User: The target is a universal stress protein from Bacilli: MSCQYEKILVAIDGSAESELAFEKAVNVAKRNDAALLLTHVIDTRALQSVATFDASVYEKLEREAHDVLNELEEKARAAGLEKVTQIVEFGNPKSLLAIDIPDREGADLIMLGATGLNAFERLLVGSSSEYILRNAKIDILVVRDKEKIL
The starting design is an 84-residue minibinder: EVIEKVVFDSPRMRISYQLKPDGDLYRLSVYMYFYDKKGNFLFVRNKNMRVRLEDVMSKVKEAVEEAFTGDIGDMIKEALEEQQ

A model of the two together, with the target as the first chain:
């Protein structure tokens, strides 16, 4: 009745924008009694020039991703959220976040930070968030950290 | 083939939609942008649905009305009030 969403995917990339999205996602999940999917995509396009010579780079990046998500899961559980899951995946963040992961996991809301948006931009033109917003098949909420405007 | 239209644009809110063919129907995406009184971006929310062409405007209206309901709607209203 009052539950609008059952499974919320929040995209985590280490930025202040994604941290704001996480904080809001915890609140939305609590109010909806929803599961929260803490999701990080390790961008393989960014890895091509760095990881060419050493597979241990992938292992380090994966461990670092899990460390970040573990901290966020602890915060979410301390805030009273019981249904928290972590997802770490290698690939193209745009398509994985917009389509593949939500479809696979059965998410009904995607929450993102407004990465790449400057203080004077009214629309999300040319951003990763714009791609996801225009291509996802489920509802999306994109948020911006108001304090950065000042 | 892809139709995009702005249906409302003010200092505090912009509403547009995108319509793409999807088999016998259309995929309607309604985008609702919200801004503070300085014009800075606060939120964008979308709603996605499959619709018949003749239903597009009624479904846009429904999506806009629904955007202000529930927990996310409360967040949007609170943010708009704080930014007055």
């Amino acid at each position: 009745m009052s539950c609008q969403y059952e499974k919320i995917l929040v995209a985590i990339d280490g930025s202040a924008e994604s941290e704001l999205a996480f904080e809001k996602a915890v609140n939305v999940a609590k109010r909806n009694d929803a599961a929260l999917l803490l999701t990080h995509v390790i961008d393989t396009r960014a890895l091509q020039s760095v990881a060419t010579f050493d597979a241990s780079v992938y292992e380090k990046l994966e461990r670092e991703a899990h460390d970040v998500l573990n901290e966020l899961e602890e915060k979410a559980r301390a805030a009273g959220l019981e249904k928290v899951t972590q997802i770490v995946e290698f690939g193209n963040p745009k398509s994985l976040l917009a389509i593949d992961i939500p479809d696979r996991e059965g998410a009904d809301l995607i929450m993102l930070g407004a990465t790449g948006l400057n203080a004077f931009e009214r629309l999300l033109v040319g951003s990763s968030s714009e791609y996801i917003l225009r291509n996802a098949k489920i509802d999306i909420l994109v948020v911006r950290d108001k304090e950065k405007i000042l | 083939e892809v139709i995009e239209k702005v249906v409302f644009d003010s200092p505090r809110m912009r509403i547009s939609y995108q319509l793409k063919p999807d088999g016998d129907l259309y995929r309607l995406s309604v985008y609702m942008y919200f801004y503070d009184k300085k014009g800075n971006f606060l939120f964008v929310r979308n709603k996605n649905m499959r619709v018949r062409l003749e239903d597009v405007m009624s479904k846009v209206k429904e999506a806009v009305e629904e955007a202000f309901t529930g927990d996310i709607g409360d967040m949007i209203k609170e943010a708009l009030e704080e930014q007055q």
How does it sit on the target?

Model: Binder strand 4 pairs with a target strand, with L42, V44 and N46 making backbone hydrogen bonds to target R144, V142 and I140. The rest of the binder's sheet meets target R122, L123, L133 and R134, while binder helix 2 lies against target K24, V28 and R31. All structures and binding outcomes here are computed, not measured.

User: Binder Y35, in strand 3, rests on target R122 and hydrogen-bonds to its backbone. Does Y35L make a better or a worse binder?

Model: A worse one, by prediction. The candidate has no reliable pose, but leucine probably cannot cover R122 as a flat aromatic ring does. The start remains the reference, the best design so far, on which each candidate is built.

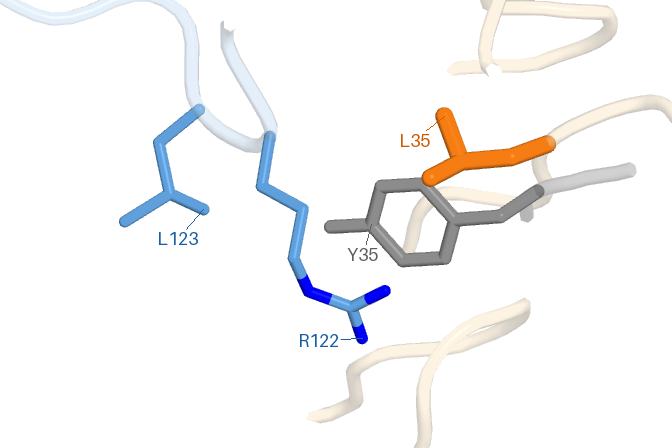
Y35L laid onto the starting pose, with the old side chain gray, the new one orange, and target R122 and L123 blue. Each close-up shows one of several predicted models, with close polar atoms joined by dashes; the text follows the consensus of the predictions, so the two can differ.

User: Binder Y33 touches target L123, and binder L42 lies against target K146. Suppose someone swaps in Y33L/L42G. Is that an upgrade?

Model: No, a predicted downgrade, with no dependable placement. Losing the ring may weaken packing, and glycine may loosen strand 4, but their effects cannot be separated.

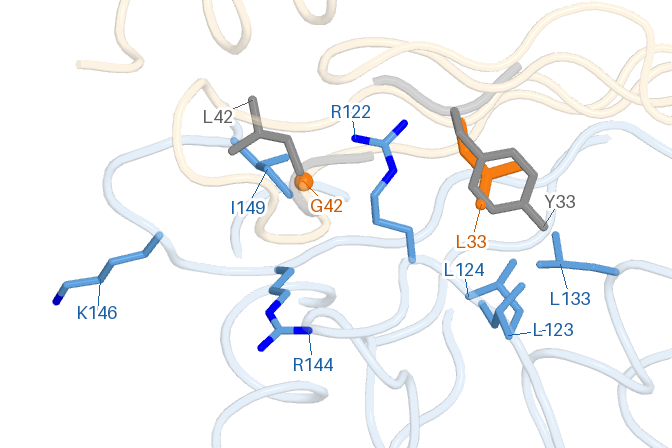
Y33L/L42G, with target L123, R144 and K146.

User: Does L42T alone, where the binder pairs with target R144, push affinity up or down?

Model: Far down, in the model, and the new contacts are uncertain. Threonine could make the same backbone bond, so leucine's larger nonpolar side chain may be what supports this end of the pairing.

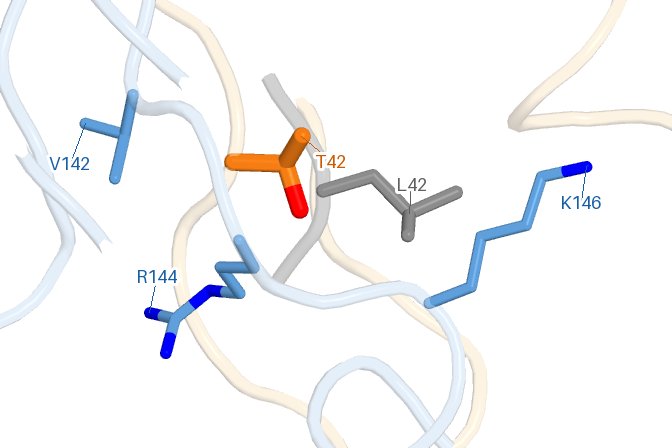
L42T, with target V142, R144 and K146.

User: Binder D9, in strand 1, forms a salt bridge with target R122. Is the binder better or worse with D9Y?

Model: Predicted to be worse. No clear pose emerges, but neutral tyrosine cannot keep the salt bridge, which likely helps hold that target loop.

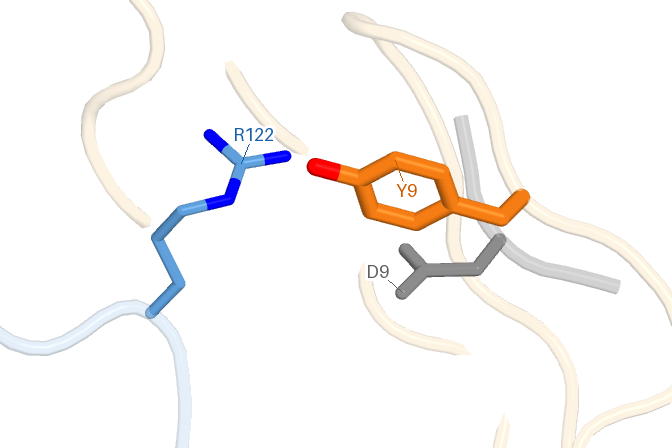
D9Y, with target R122.

User: Binder N46, in strand 4, touches target L133 and I140 and hydrogen-bonds to their backbones. Would N46A be an upgrade?

Model: Yes, a large predicted upgrade, and it becomes the reference. A46 keeps the backbone pairing and packing with target I140. A methyl group probably suits this tight, nonpolar spot better than an amide, whose hydrogen bonds may not repay the cost of leaving water.

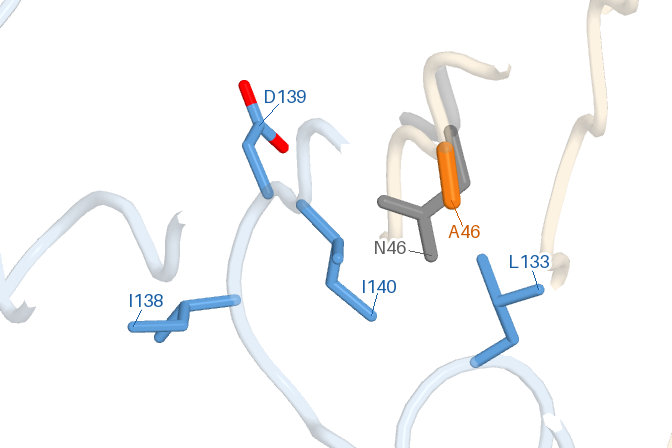
N46A, with target L133 and I140.

User: Binder V44 packs against target L133 and V142. Binder N48 touches target K137 and I138 and bonds to the backbones of target A136 and I138. Which way does V44A/N48V move affinity?

Model: Neither way, it seems from the prediction, so the reference stands. A44 keeps only its backbone bond. V48 loses the amide's bonds, still touches target K137 and I138, and makes a backbone bond to target D139. A loss at one position may offset a gain at the other.

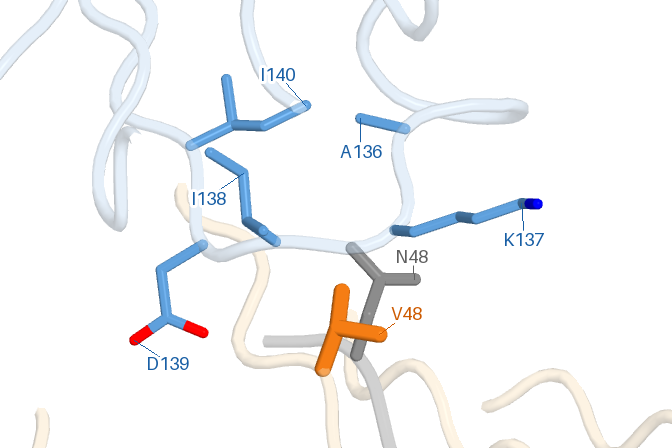
N48V, with target A136, K137, I138 and D139.

User: Binder A46 sits against target I140. Does A46E give a better or a worse binder?

Model: A far worse one is predicted, without a trustworthy pose. Glutamate would likely force bulk and charge into a small hydrophobic space.

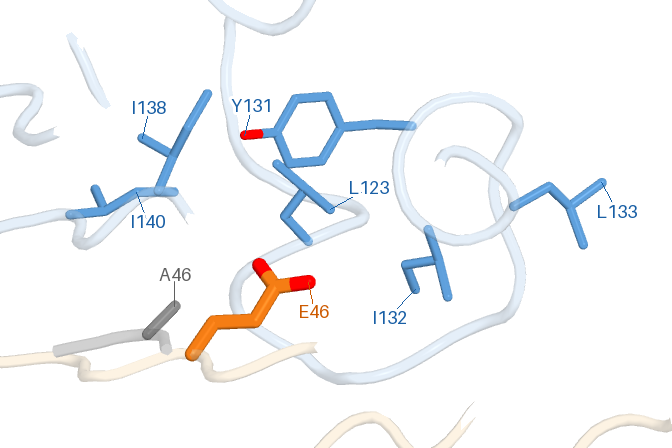
A46E, with target L133, I138 and I140.

User: Binder R45, in strand 4, hydrogen-bonds to target Y5. Suppose R45I goes in. Is that an upgrade?

Model: Yes, a modelled upgrade, and the reference now carries R45I/N46A. I45 packs against target L141, and binder K47 and D71 gain hydrogen bonds to target Y5, though helix 2 loses some packing. Isoleucine favors strands and plausibly suits its nonpolar neighbor.

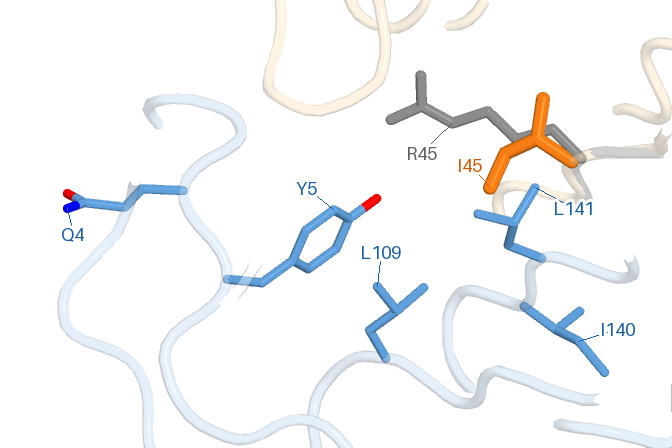
R45I, with target Y5 and L141.

User: Binder K47, also in strand 4, bonds to target Y5 and forms a salt bridge with target D139, while binder V44 covers target L133 and V142. Does V44A/K47D send affinity up or down?

Model: Sharply down, as computed. A44 loses its packing, and D47 reaches target M1 but sits near the negative charge of target D139. Lost burial and repulsion may both contribute.

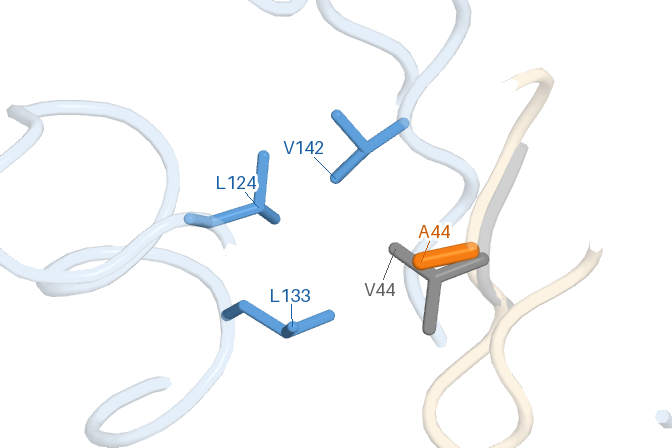
V44A, with target L124, L133 and V142.

User: Binder Y35 lies on target R122, and binder F43 on target L141 and V143. Is Y35D/F43M better or worse?

Model: Worse, the prediction says, although D35 forms a salt bridge with target R122 and M43 keeps both partners. Binder Y33 and F41 lose contact with target L123 and L124, respectively. Either lost ring could be responsible.

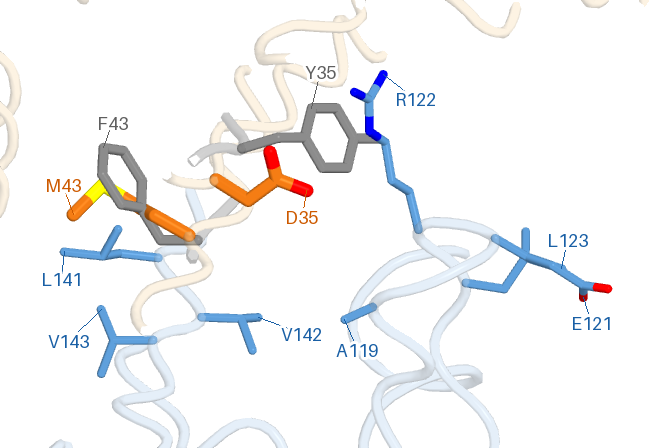
Y35D/F43M, with target R122, L141 and V143.

User: Would V44A on its own, trimming the side chain that meets target L133 and V142, be an upgrade?

Model: No, a predicted downgrade. The backbone bond to target V142 survives, but the side-chain packing goes. Binder Y33 and F41 pick up those contacts, apparently without making up for the valine.

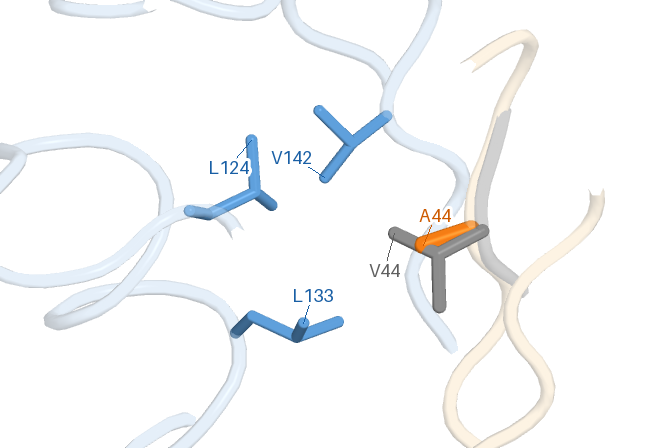
V44A, with target L124, L133 and V142.

User: And does K47D alone, replacing the partner of target Y5 and D139, raise or lower affinity?

Model: It lowers predicted affinity. D47 loses both interactions and probably repels target D139. V44A and K47D each hurt less alone than together, suggesting that their costs accumulate.

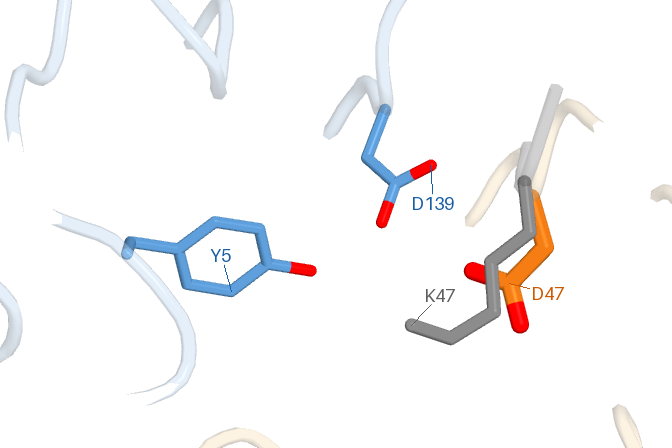
K47D, with target Y5 and D139.

User: Binder N48 lies along the target loop from A136 to D139. Binder D71, in helix 2, bonds to target Y5 and N32. Does N48V/D71Y make a better or a worse binder?

Model: A better one in the model, and both substitutions join the reference. V48 rests on target K137 and I138 and keeps the backbone bond to target D139, while Y71 lies across target N27, V28 and R31. Added nonpolar contact may explain the gain, but neither substitution is tested alone.

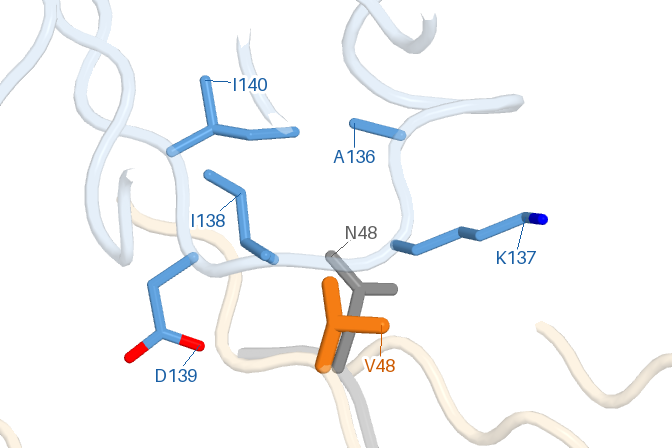
N48V, with target K137, I138 and D139.

User: Binder Q18, in strand 2, now hydrogen-bonds to target R134. Suppose someone swaps in Q18I. An upgrade?

Model: No, more of a wash by prediction, and it is not kept. I18 leans on target R134, perhaps trading hydrogen bonds for packing of similar worth.

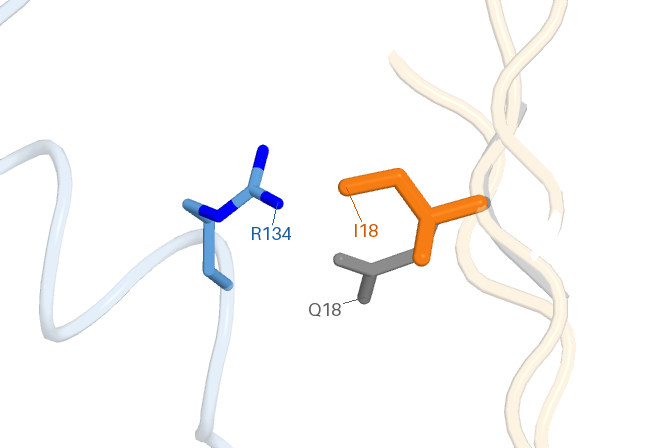
Q18I, with target R134.

User: Binder A67, in helix 1, has no consistent target contact. Does A67R push affinity up or down?

Model: Neither direction, as modelled, so the reference holds. R67 gains a hydrogen bond to target Y5 and a salt bridge with target D139. The cost of ordering a long, well-hydrated side chain may cancel these gains.

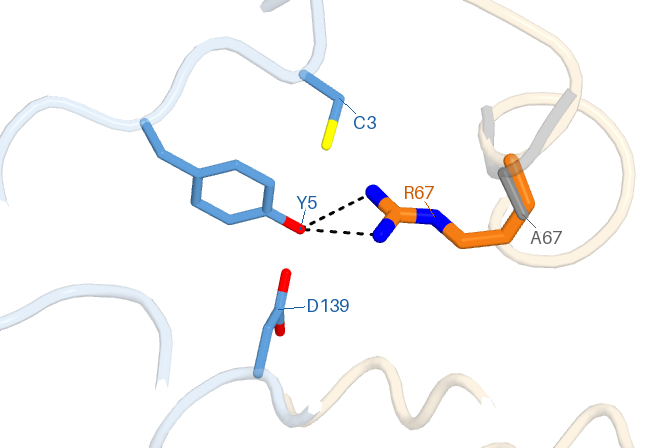
A67R, with target C3, Y5 and D139.

User: Binder R27, in strand 3, touches the like-charged target K137, and binder Y35 contacts target R122. Is R27K/Y35F better or worse?

Model: Neither; predicted binding stays comparable, and the reference is unchanged. K27 bonds to the backbones of target N135 and A136. F35 still covers target R122 without the hydrogen bond, suggesting that the ring matters more than the hydroxyl, though R27K could mask a loss.

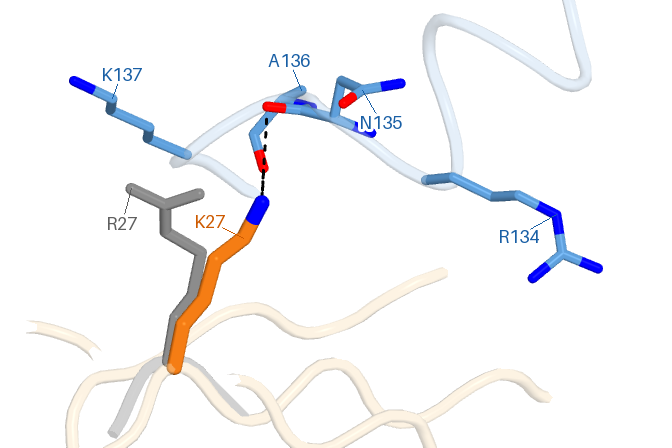
R27K, with target N135, A136 and K137.

User: Would V44W, enlarging the binder residue against target L133 and V142, be an upgrade?

Model: No, a large predicted downgrade. W44 keeps its backbone bond, but its ring lies against target L117, R122, L123 and L124 instead. It is probably too big for the space valine fills.

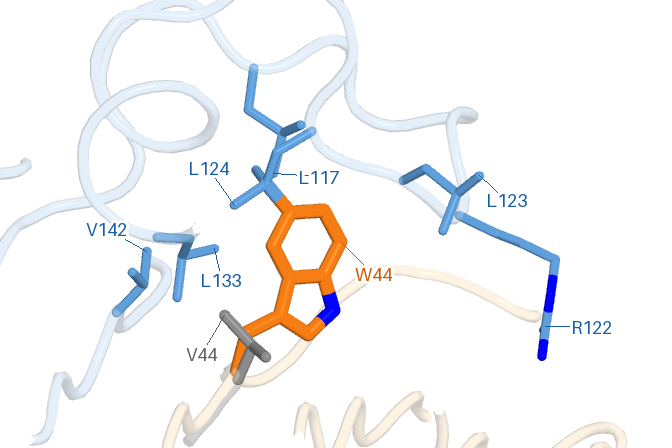
V44W, with target L117, R122, L123, L124, L133 and V142.

User: Which design ranks best overall?

Model: The one carrying R45I/N46A/N48V/D71Y, which has a confidently modelled interface and is predicted to bind far better than the start: EVIEKVVFDSPRMRISYQLKPDGDLYRLSVYMYFYDKKGNFLFVIAKVMRVRLEDVMSKVKEAVEEAFTGYIGDMIKEALEEQQ

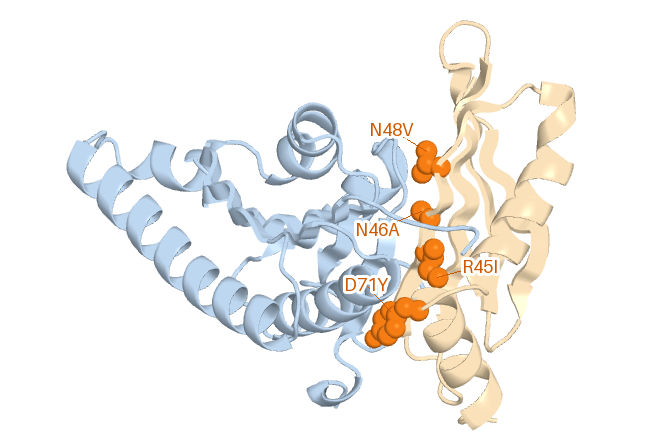
The final complex, with the target pale blue, the binder pale orange, and side chains that differ from the start as orange spheres.

User: What does this target want from a binder?

Model: The predictions favor a strand paired with target I140 through R144, bearing closely fitted nonpolar side chains. On the binder, that means leucine at 42, valine at 44, isoleucine at 45 and a small alanine at 46, followed by a positive K47 facing target D139. Binder V48 and Y71 are favored as a pair. Near target R122, the predictions prefer an acidic binder D9 and, apparently, an aromatic ring at 35. Binder Y33 and F43 may matter too, though neither is changed alone.

They disfavor a larger polar or charged residue at binder position 46, a much smaller or larger one at 44, threonine at 42 and a negative charge at 47. The peripheral substitutions at 18, 27 and 67 change contacts without a predicted gain.